Scientist: Which surface of the target does this binder cover?

Colleague: A patch of helices, nearby loops and an exposed strand edge on a MaoC-like domain-containing protein from Alphaproteobacteria. All structures and effects on binding here are computed, with nothing measured.

Scientist: The target sequence is: MNAEKLEPGSEFSLAPRPMTRERMRWYVDAQPTIAADDGRIHTQEPTIHDDDEYARKQGLPGIIADGMISTNWILGLLIDVYGPAVAGRCKLRTKYVAPIYEDQIVITRARVTGVEPSGDGKACRLDVWCEDDAGTKLTTGEATVFV

The starting minibinder, 69 residues long, is: VEVEVEIYRDKDGKPVAHEEDEDGDSVTISLAKFLLLVLIAVLNEDGDPNSEHARFARPVLALIEKLEQ

In silico complex, binder last:
Amino acid sequence: MNAEKLEPGSEFSLAPRPMTRERMRWYVDAQPTIAADDGRIHTQEPTIHDDDEYARKQGLPGIIADGMISTNWILGLLIDVYGPAVAGRCKLRTKYVAPIYEDQIVITRARVTGVEPSGDGKACRLDVWCEDDAGTKLTTGEATVFV
Amino acid sequence: VEVEVEIYRDKDGKPVAHEEDEDGDSVTISLAKFLLLVLIAVLNEDGDPNSEHARFARPVLALIEKLEQ
């Protein structure tokens, strides 16, 4: 484990990614298949993530990204930085503070805010977020990784 | 909208991801399935699992394979 990954103030990011319609569609189409075995079944009701006409009735330009994509991008960044430690235990809380529109460029970032002893290892606390290319927050949150 | 995700082992020792929104709606799925959703979210717009972005998702895939053992 590189020591800088546990230094308060250290910052990590993913490369900028466009939120393409293909990504939004892939995620929506995958959820019922992956979740169905756990008894969670999405109804046939339209949502702002899967039905353009329904989204337009809500005042949107068309479908928008499911916010869970941004939460999963944040988790993906944590896995990239901390590896298998994330699978042992992780806490992540996010808040979707703005819609993510089709083809919007999104940058996922994390910054270490503190490191404390936890059992035989350490609890690494981070601020996490997704922002657009102008620095406007789209998703904010906090995470704890146990290393 | 706020979402909490916690990764832990359930009472049977099975690794799971638990997701809960601020209205109390929640789901728990196996960690392997949850990490597959993460992999899908990371994949390139072309959806090709052999693309350059799929190679950046390899640590996630390796973790899934380890959990399925």
């Amino acid at each position: 484990m590189n020591a800088e990954k546990l230094e308060p103030g250290s910052e990590f990011s993913l490369a900028p990614r466009p939120m393409t319609r293909e990504r939004m569609r892939w995620y929506v189409d995958a959820q019922p298949t992956i979740a169905a075995d756990d008894g969670r079944i999405h109804t046939q009701e339209p949502t702002i993530h899967d039905d353009d006409e329904y989204a337009r009735k809500q005042g949107l330009p068309g479908i928008i990204a499911d916010g869970m994509i941004s939460t999963n991008w944040i988790l993906g960044l944590l896995i990239d930085v901390y590896g298998p430690a994330v699978a042992g235990r992780c806490k992540l809380r996010t808040k979707y503070v703005a819609p993510i529109y089709e083809d919007q460029i999104v940058i996922t970032r994390a910054r270490v805010t503190g490191v404390e002893p936890s059992g035989d290892g350490k609890a690494c606390r981070l601020d996490v977020w997704c922002e657009d290319d102008a620095g406007t927050k789209l998703t904010t949150g906090e995470a704890t990784v146990f290393v | 909208v706020e979402v909490e995700v916690e990764i832990y082992r359930d009472k049977d020792g099975k690794p799971v991801a638990h997701e809960e929104d601020e209205d109390g709606d929640s789901v728990t799925i196996s960690l392997a399935k949850f990490l597959l959703l993460v992999l899908i979210a990371v994949l390139n717009e072309d959806g090709d699992p052999n693309s350059e972005h799929a190679r950046f998702a390899r640590p996630v895939l390796a973790l899934i394979e380890k959990l399925e053992q």

Each variant mutates the current lead, meaning the best binder so far. In the binder's first strand, Ile7 touches target Leu75, Ala87 and Cys90, while its loop residue Glu45 touches target Glu22. Would p.Ile7Thr with p.Glu45Lys be worth keeping?

Colleague: No, predicted binding declines, and no reliable pose emerges. Threonine may be too polar for that greasy patch, but the charge reversal could also be responsible.

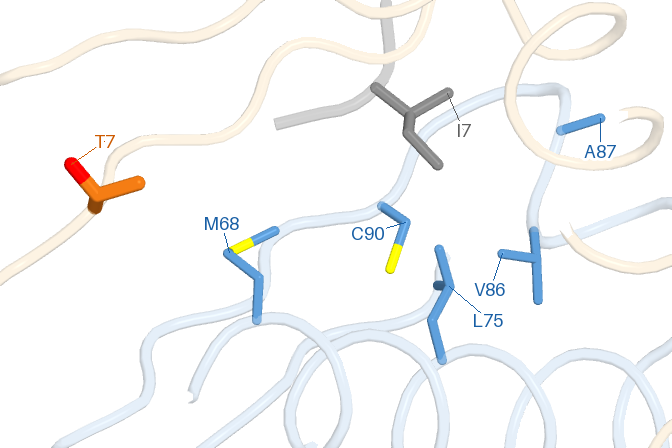
The p.Ile7Thr mutation, laid onto the earlier pose near target Leu75, Ala87 and Cys90, with the old side chain gray, the new one orange and target residues blue. Here and below, any dashes link polar atoms that lie close in one sampled model; the discussion ignores those that don't recur across predictions.

Scientist: Lys33, in the binder's first helix, touches target Ile34 and forms a salt bridge with target Asp37. Would p.Lys33Val tighten or loosen the grip?

Colleague: Loosen it, the prediction says, leaving the binder's placement uncertain. Valine cannot pair with aspartate, which may explain the loss.

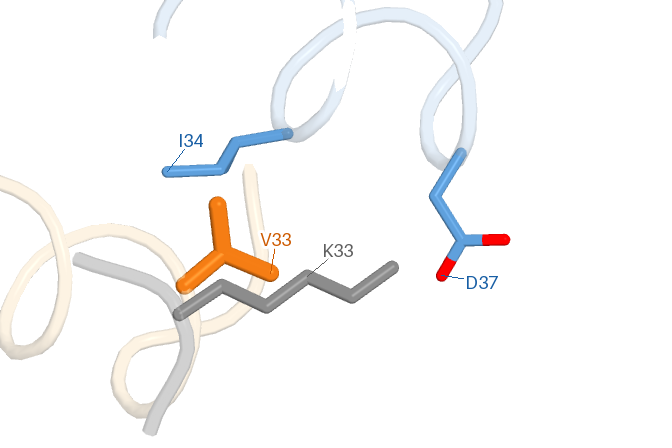
The p.Lys33Val mutation beside target Ile34 and Asp37.

Scientist: Binder Val1 touches target Tyr96, and Val42, in the first helix, rests against target Arg17. Is binding better after p.Val1Gly with p.Val42Asn?

Colleague: Far better, as modelled, and this becomes the current lead. Gly1 keeps a backbone hydrogen bond to target Tyr96, while Asn42 hydrogen-bonds to target Arg17 and the backbone of Asn72. Binder Glu45 also gains bonds to target Thr20 and Arg23. Asparagine plausibly suits these polar partners, though neither mutation is tested alone.

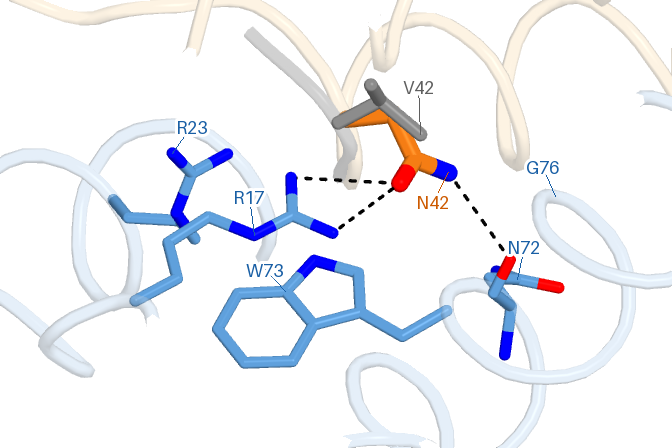
The p.Val42Asn mutation among target Arg17, Asn72 and Trp73.

Scientist: Binder Val5 pairs backbones with target Leu92, and Ala41, in the first helix, nestles against target Tyr27 and Ile69. Is p.Val5Tyr with p.Ala41Trp predicted to strengthen or weaken binding?

Colleague: To weaken it greatly, with no dependable pose. Tryptophan probably overfills the space around alanine, although the tyrosine may contribute.

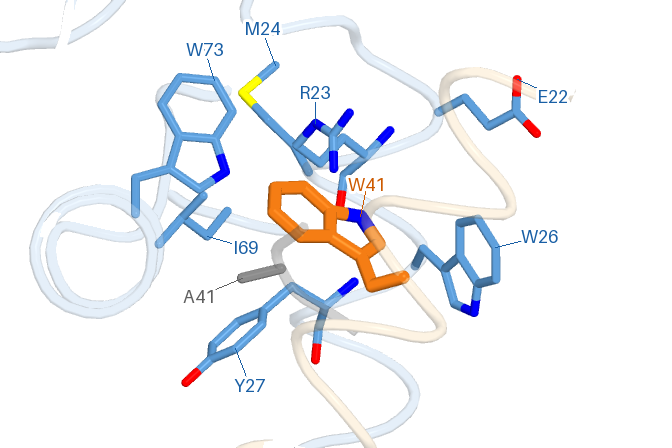
The p.Ala41Trp mutation, laid onto the earlier pose near target Tyr27, Ile69 and Trp73.

Scientist: In the binder's second helix, Phe56 contacts target Leu14, Ala15 and Arg17, while Val60 grazes target Gly76 and Ile79. Would p.Phe56Val with p.Val60Ile be worth adopting?

Colleague: Yes, predicted binding improves, and both carry forward. Val56 meets target Leu14 and Gly76, and Ile60 settles against target Ile79. Less bulk at one position and more at the other may seat the helix better.

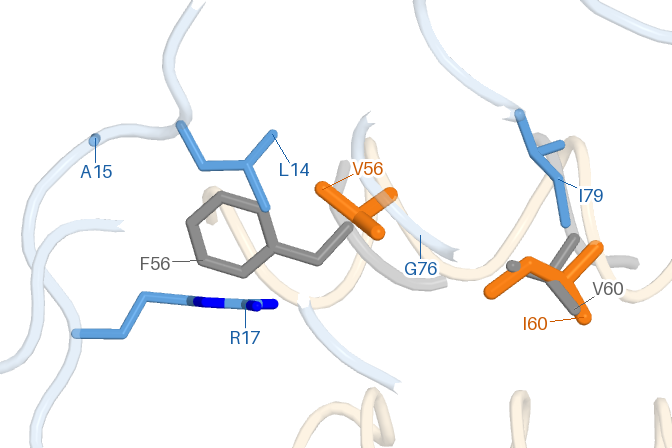
The p.Phe56Val and p.Val60Ile mutations near target Leu14, Gly76 and Ile79.

Scientist: Binder Asn42 hydrogen-bonds to target Arg17 and Asn72 and touches Trp73. Would p.Asn42Trp tighten or loosen the hold?

Colleague: It is predicted to loosen it sharply. Tryptophan touches target Leu14, Arg17, Trp73 and Gly76, but loses the bond to Asn72 and bonds to Arg17 only through its backbone. Extra packing apparently cannot replace asparagine's side-chain hydrogen bonds.

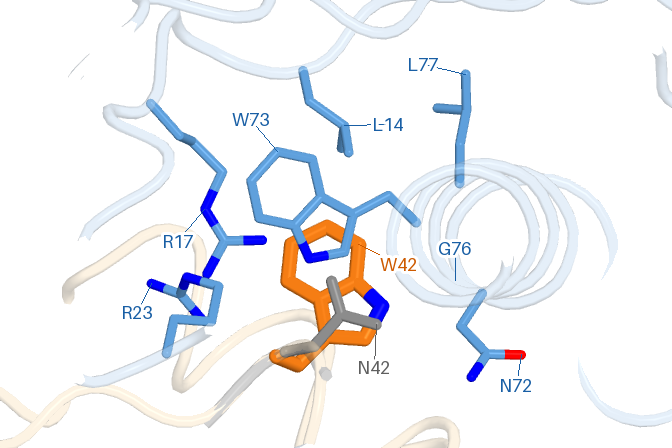
The p.Asn42Trp mutation among target Leu14, Arg17, Asn72 and Trp73.

Scientist: Glu2, in the binder's first strand, lies against target Arg93 and Lys95. Is binding better after p.Glu2Asp?

Colleague: Not better; it is essentially unchanged in the prediction, so the current lead stays. Asp2 touches only target Lys95, suggesting that glutamate's extra reach matters little.

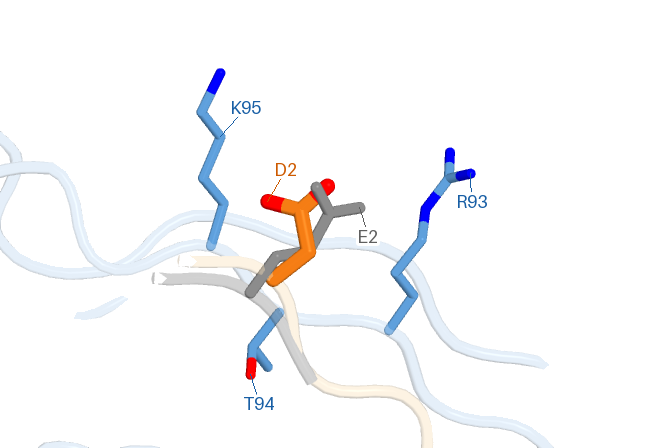
The p.Glu2Asp mutation beside target Arg93 and Lys95.

Scientist: Pro59, in the binder's second helix, only brushes target Ile79. Is p.Pro59Lys predicted to strengthen or weaken binding?

Colleague: To strengthen it, and it joins the current lead. Lys59 forms a salt bridge with target Asp80 and a hydrogen bond to its backbone. The charge pairing probably helps, and removing proline may also steady the helix.

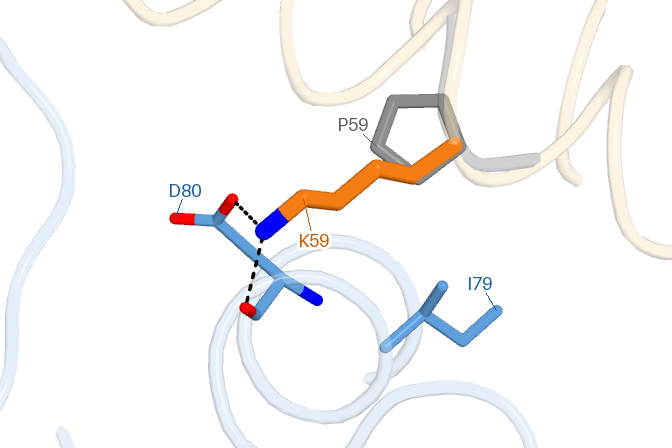
The p.Pro59Lys mutation beside target Ile79 and Asp80.

Scientist: Leu37, in the binder's first helix, contacts target Tyr27, Gln31 and Ile34. Would p.Leu37Tyr be worth keeping?

Colleague: Not especially; computed binding barely changes. Tyrosine keeps those contacts and adds a hydrogen bond to target Arg40, which may merely replace bonds to water.

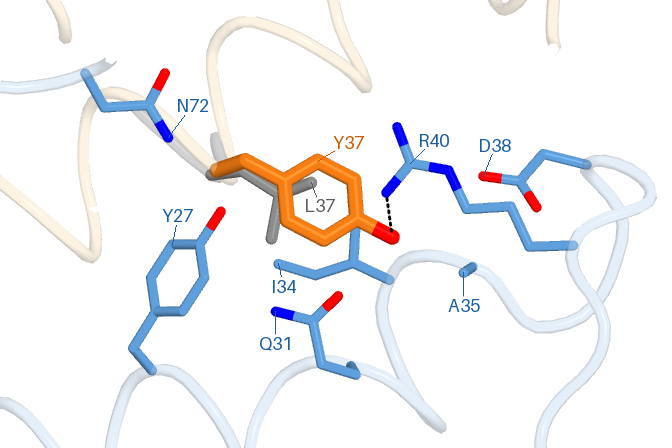
The p.Leu37Tyr mutation among target Tyr27, Gln31, Ile34 and Arg40.

Scientist: Glu19, in the binder's second strand, forms a salt bridge with target Arg40, and Leu35, in its first helix, skims target Ile79. Would p.Glu19His with p.Leu35Lys tighten or loosen the grip?

Colleague: Loosen it greatly, by prediction. His19 touches target Met68, the bridge is gone, and Lys35 lies against target Ala87. Losing a charge pair or placing lysine in nonpolar surroundings could each be costly.

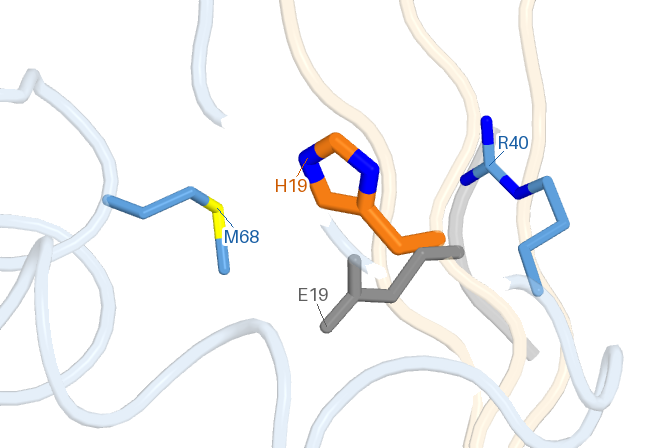
The p.Glu19His mutation near target Arg40 and Met68.

Scientist: In the binder's first strand, Val3 touches target Met68 and Tyr96, and Glu4 pairs with target Arg93. Is binding better after p.Val3Thr with p.Glu4Asp?

Colleague: No, it is expected to stay about the same. Those contacts persist and Thr3 adds a hydrogen bond to target Tyr96, though contacts with target Arg40 are lost elsewhere. Similar shape and charge seem sufficient here.

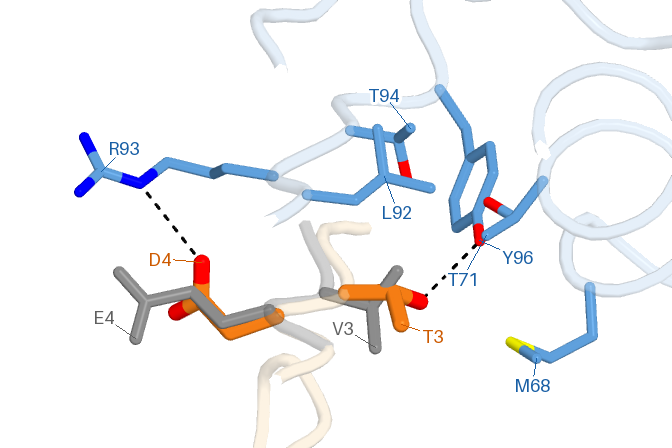
The p.Val3Thr and p.Glu4Asp mutations near target Met68, Arg93 and Tyr96.

Scientist: Binder Ile60 rests on target Ile79. Is p.Ile60Asp predicted to strengthen or weaken binding?

Colleague: To weaken it severely. Asp60 makes no lasting contact with the target, probably because a short, charged side chain is a poor partner for isoleucine.

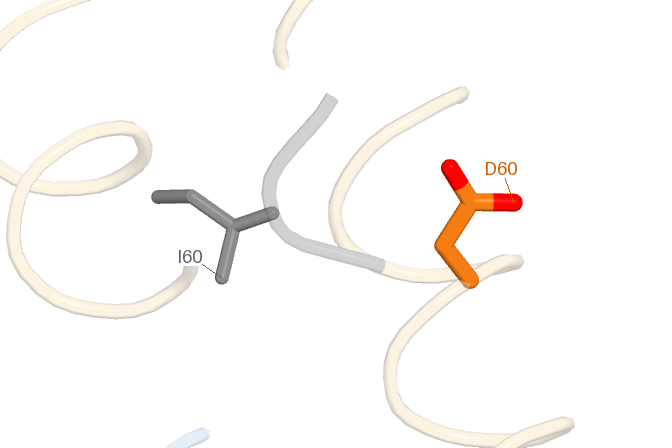
The p.Ile60Asp mutation, with the old binder laid onto the new pose and no target residue close enough to draw.

Scientist: Ile29, in the binder's third strand, touches target Asp38, and binder Asn42 bonds to target Arg17 and Asn72. Would p.Ile29Val with p.Asn42His be worth adopting?

Colleague: No, modelled binding declines. Val29 loses steady contact, while His42 touches target Trp73 and Gly76 without bonding to Asn72. That echoes tryptophan at this position, although either mutation could be responsible.

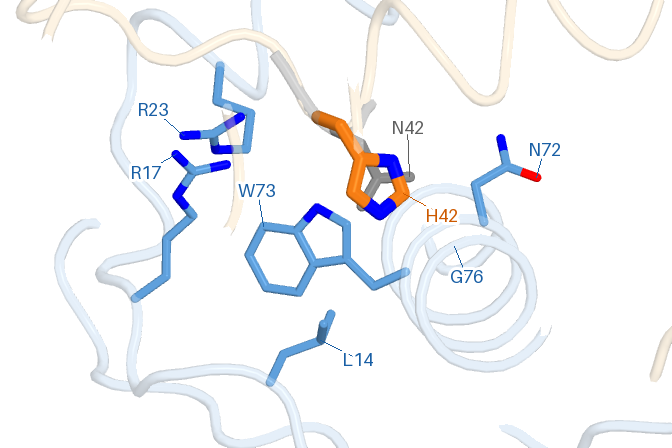
The p.Asn42His mutation among target Arg17, Asn72, Trp73 and Gly76.

Scientist: Binder Glu2 now touches target Lys95, and Val27, in the third strand, meets target Asp38 and Arg40. Would p.Glu2Trp with p.Val27Lys tighten or loosen the hold?

Colleague: Likely neither, according to the prediction. Trp2 covers target Arg93 and Lys95, while Lys27 hardly reaches target Gln31 and Ala35. Both positions may be tolerant, or their effects may cancel.

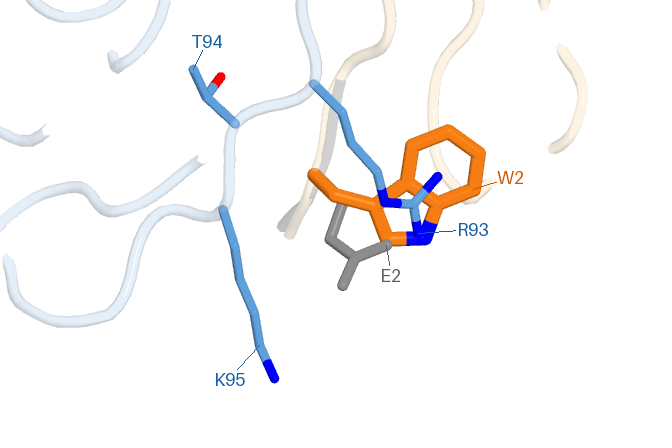
The p.Glu2Trp mutation beside target Arg93 and Lys95.

Scientist: Leu36, in the binder's first helix, leans on target Ile34. Is binding better after p.Leu36Phe?

Colleague: Not better; predicted binding holds level. Phenylalanine touches the same residue, so either hydrophobic side chain seems adequate.

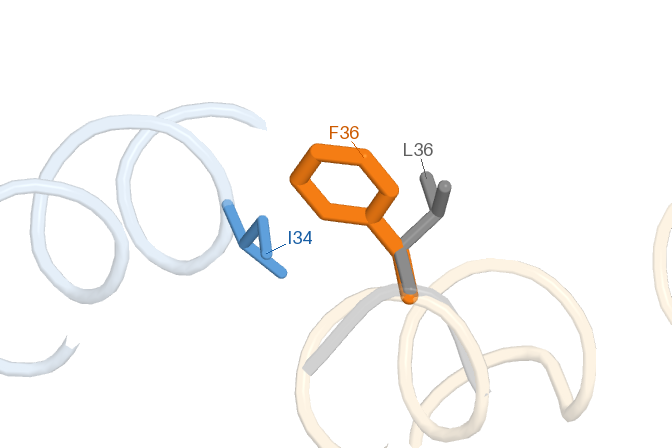
The p.Leu36Phe mutation beside target Ile34.

Scientist: Binder Ile7 contacts target Ala87 and Cys90, and binder Ile60 contacts target Ile79. Is p.Ile7Met with p.Ile60Val predicted to strengthen or weaken binding?

Colleague: To weaken it greatly. Met7 keeps its partners and adds target Leu75, but Val60 has no stable contact. Lost reach toward target Ile79 fits the other variants at position 60, though methionine may share the blame.

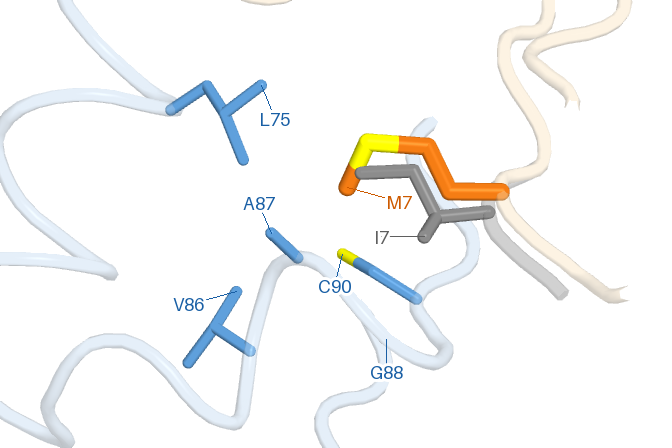
The p.Ile7Met mutation among target Leu75, Ala87 and Cys90.

Scientist: Binder Glu45 bonds to target Thr20 and Arg23 and touches Trp26, close to the like charge of target Glu22. Glu52, in the binder's second helix, bonds to the backbone of target Ala15. Would p.Glu45Asp with p.Glu52Pro be worth keeping?

Colleague: Not especially; expected binding hardly moves. Asp45 keeps both bonds, and Pro52 rests against target Ala15. The hydrogen bond from binder Glu52 appears dispensable.

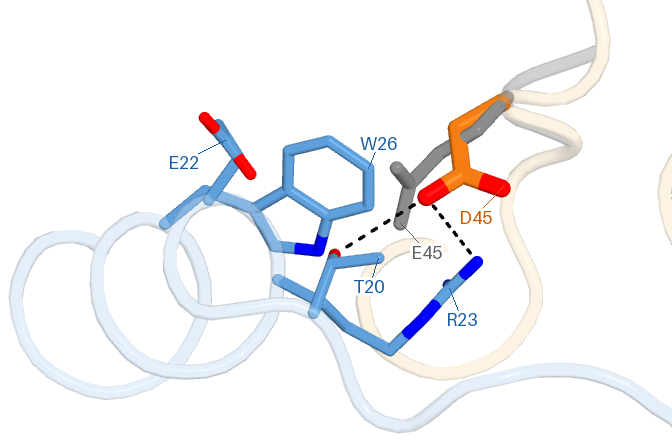
The p.Glu45Asp mutation among target Thr20, Glu22, Arg23 and Trp26.

Scientist: Binder Leu37 touches target Tyr27, Gln31 and Ile34, and binder Ala41 touches target Tyr27, Ile69 and Asn72. Would p.Leu37Asp with p.Ala41Gly tighten or loosen the grip?

Colleague: Probably neither, as modelled. Asp37 hydrogen-bonds to target Tyr27, Gln31 and Asn72, while Gly41 keeps only its backbone bonds to target Arg23 and Trp73. New polar contacts may offset the lost packing.

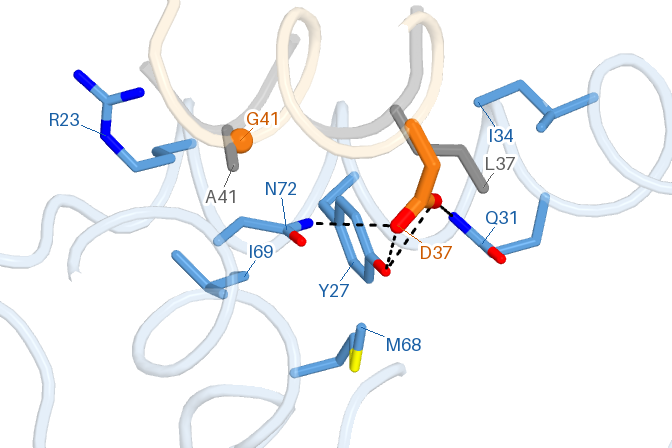
The p.Leu37Asp and p.Ala41Gly mutations near target Tyr27, Gln31, Ile69 and Asn72.

Scientist: Binder Glu45 still contacts target Thr20, Arg23 and Trp26. Is binding better after p.Glu45Asp alone?

Colleague: No, the prediction is about the same. Asp45 retains the salt bridge to target Arg23 and the contact with Trp26, but loses the bond to Thr20. Charge seems to matter more than length.

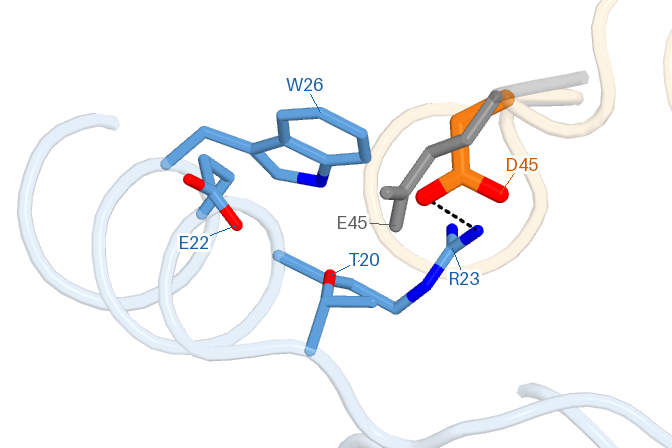
The p.Glu45Asp mutation near target Thr20, Arg23 and Trp26.

Scientist: Which design is best overall?

Colleague: The one carrying p.Val1Gly, p.Val42Asn, p.Phe56Val, p.Pro59Lys and p.Val60Ile. Its interface is confidently modelled, and it is predicted to bind far better than the start. Its sequence is: GEVEVEIYRDKDGKPVAHEEDEDGDSVTISLAKFLLLVLIANLNEDGDPNSEHARVARKILALIEKLEQ

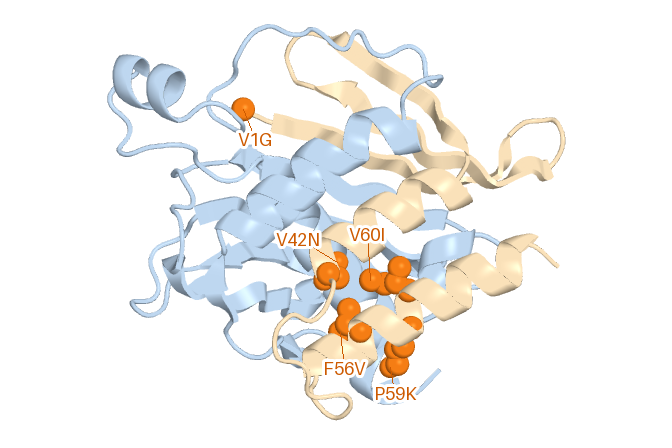
The whole final complex, with the target pale blue, the binder pale orange and side chains that differ from the start as orange spheres.

Scientist: What does this target want from a binder?

Colleague: The predictions favor a strand that pairs with the target's backbone from Cys90 to Tyr96, with Ile7 retained on the binder. In the first helix, they favor lysine at 33 facing target Asp37, a small residue at 41, and asparagine at 42 bonding to target Arg17 and Asn72. Either acidic residue at 45 can pair with target Arg23. The second helix does best with lysine at 59 for target Asp80 and isoleucine at 60 for target Ile79, alongside valine at 56. Binder positions 2, 36 and 37 tolerate substitution, but added bulk or hydrogen bonds there bring no predicted gain.

The clearest things to avoid are tryptophan at 42, aspartate at 60 and valine at 33. Paired mutations also caution, less certainly, against bulk at 41, histidine at 42, a shorter side chain at 60, a polar one at 7, and lysine at 35 or 45.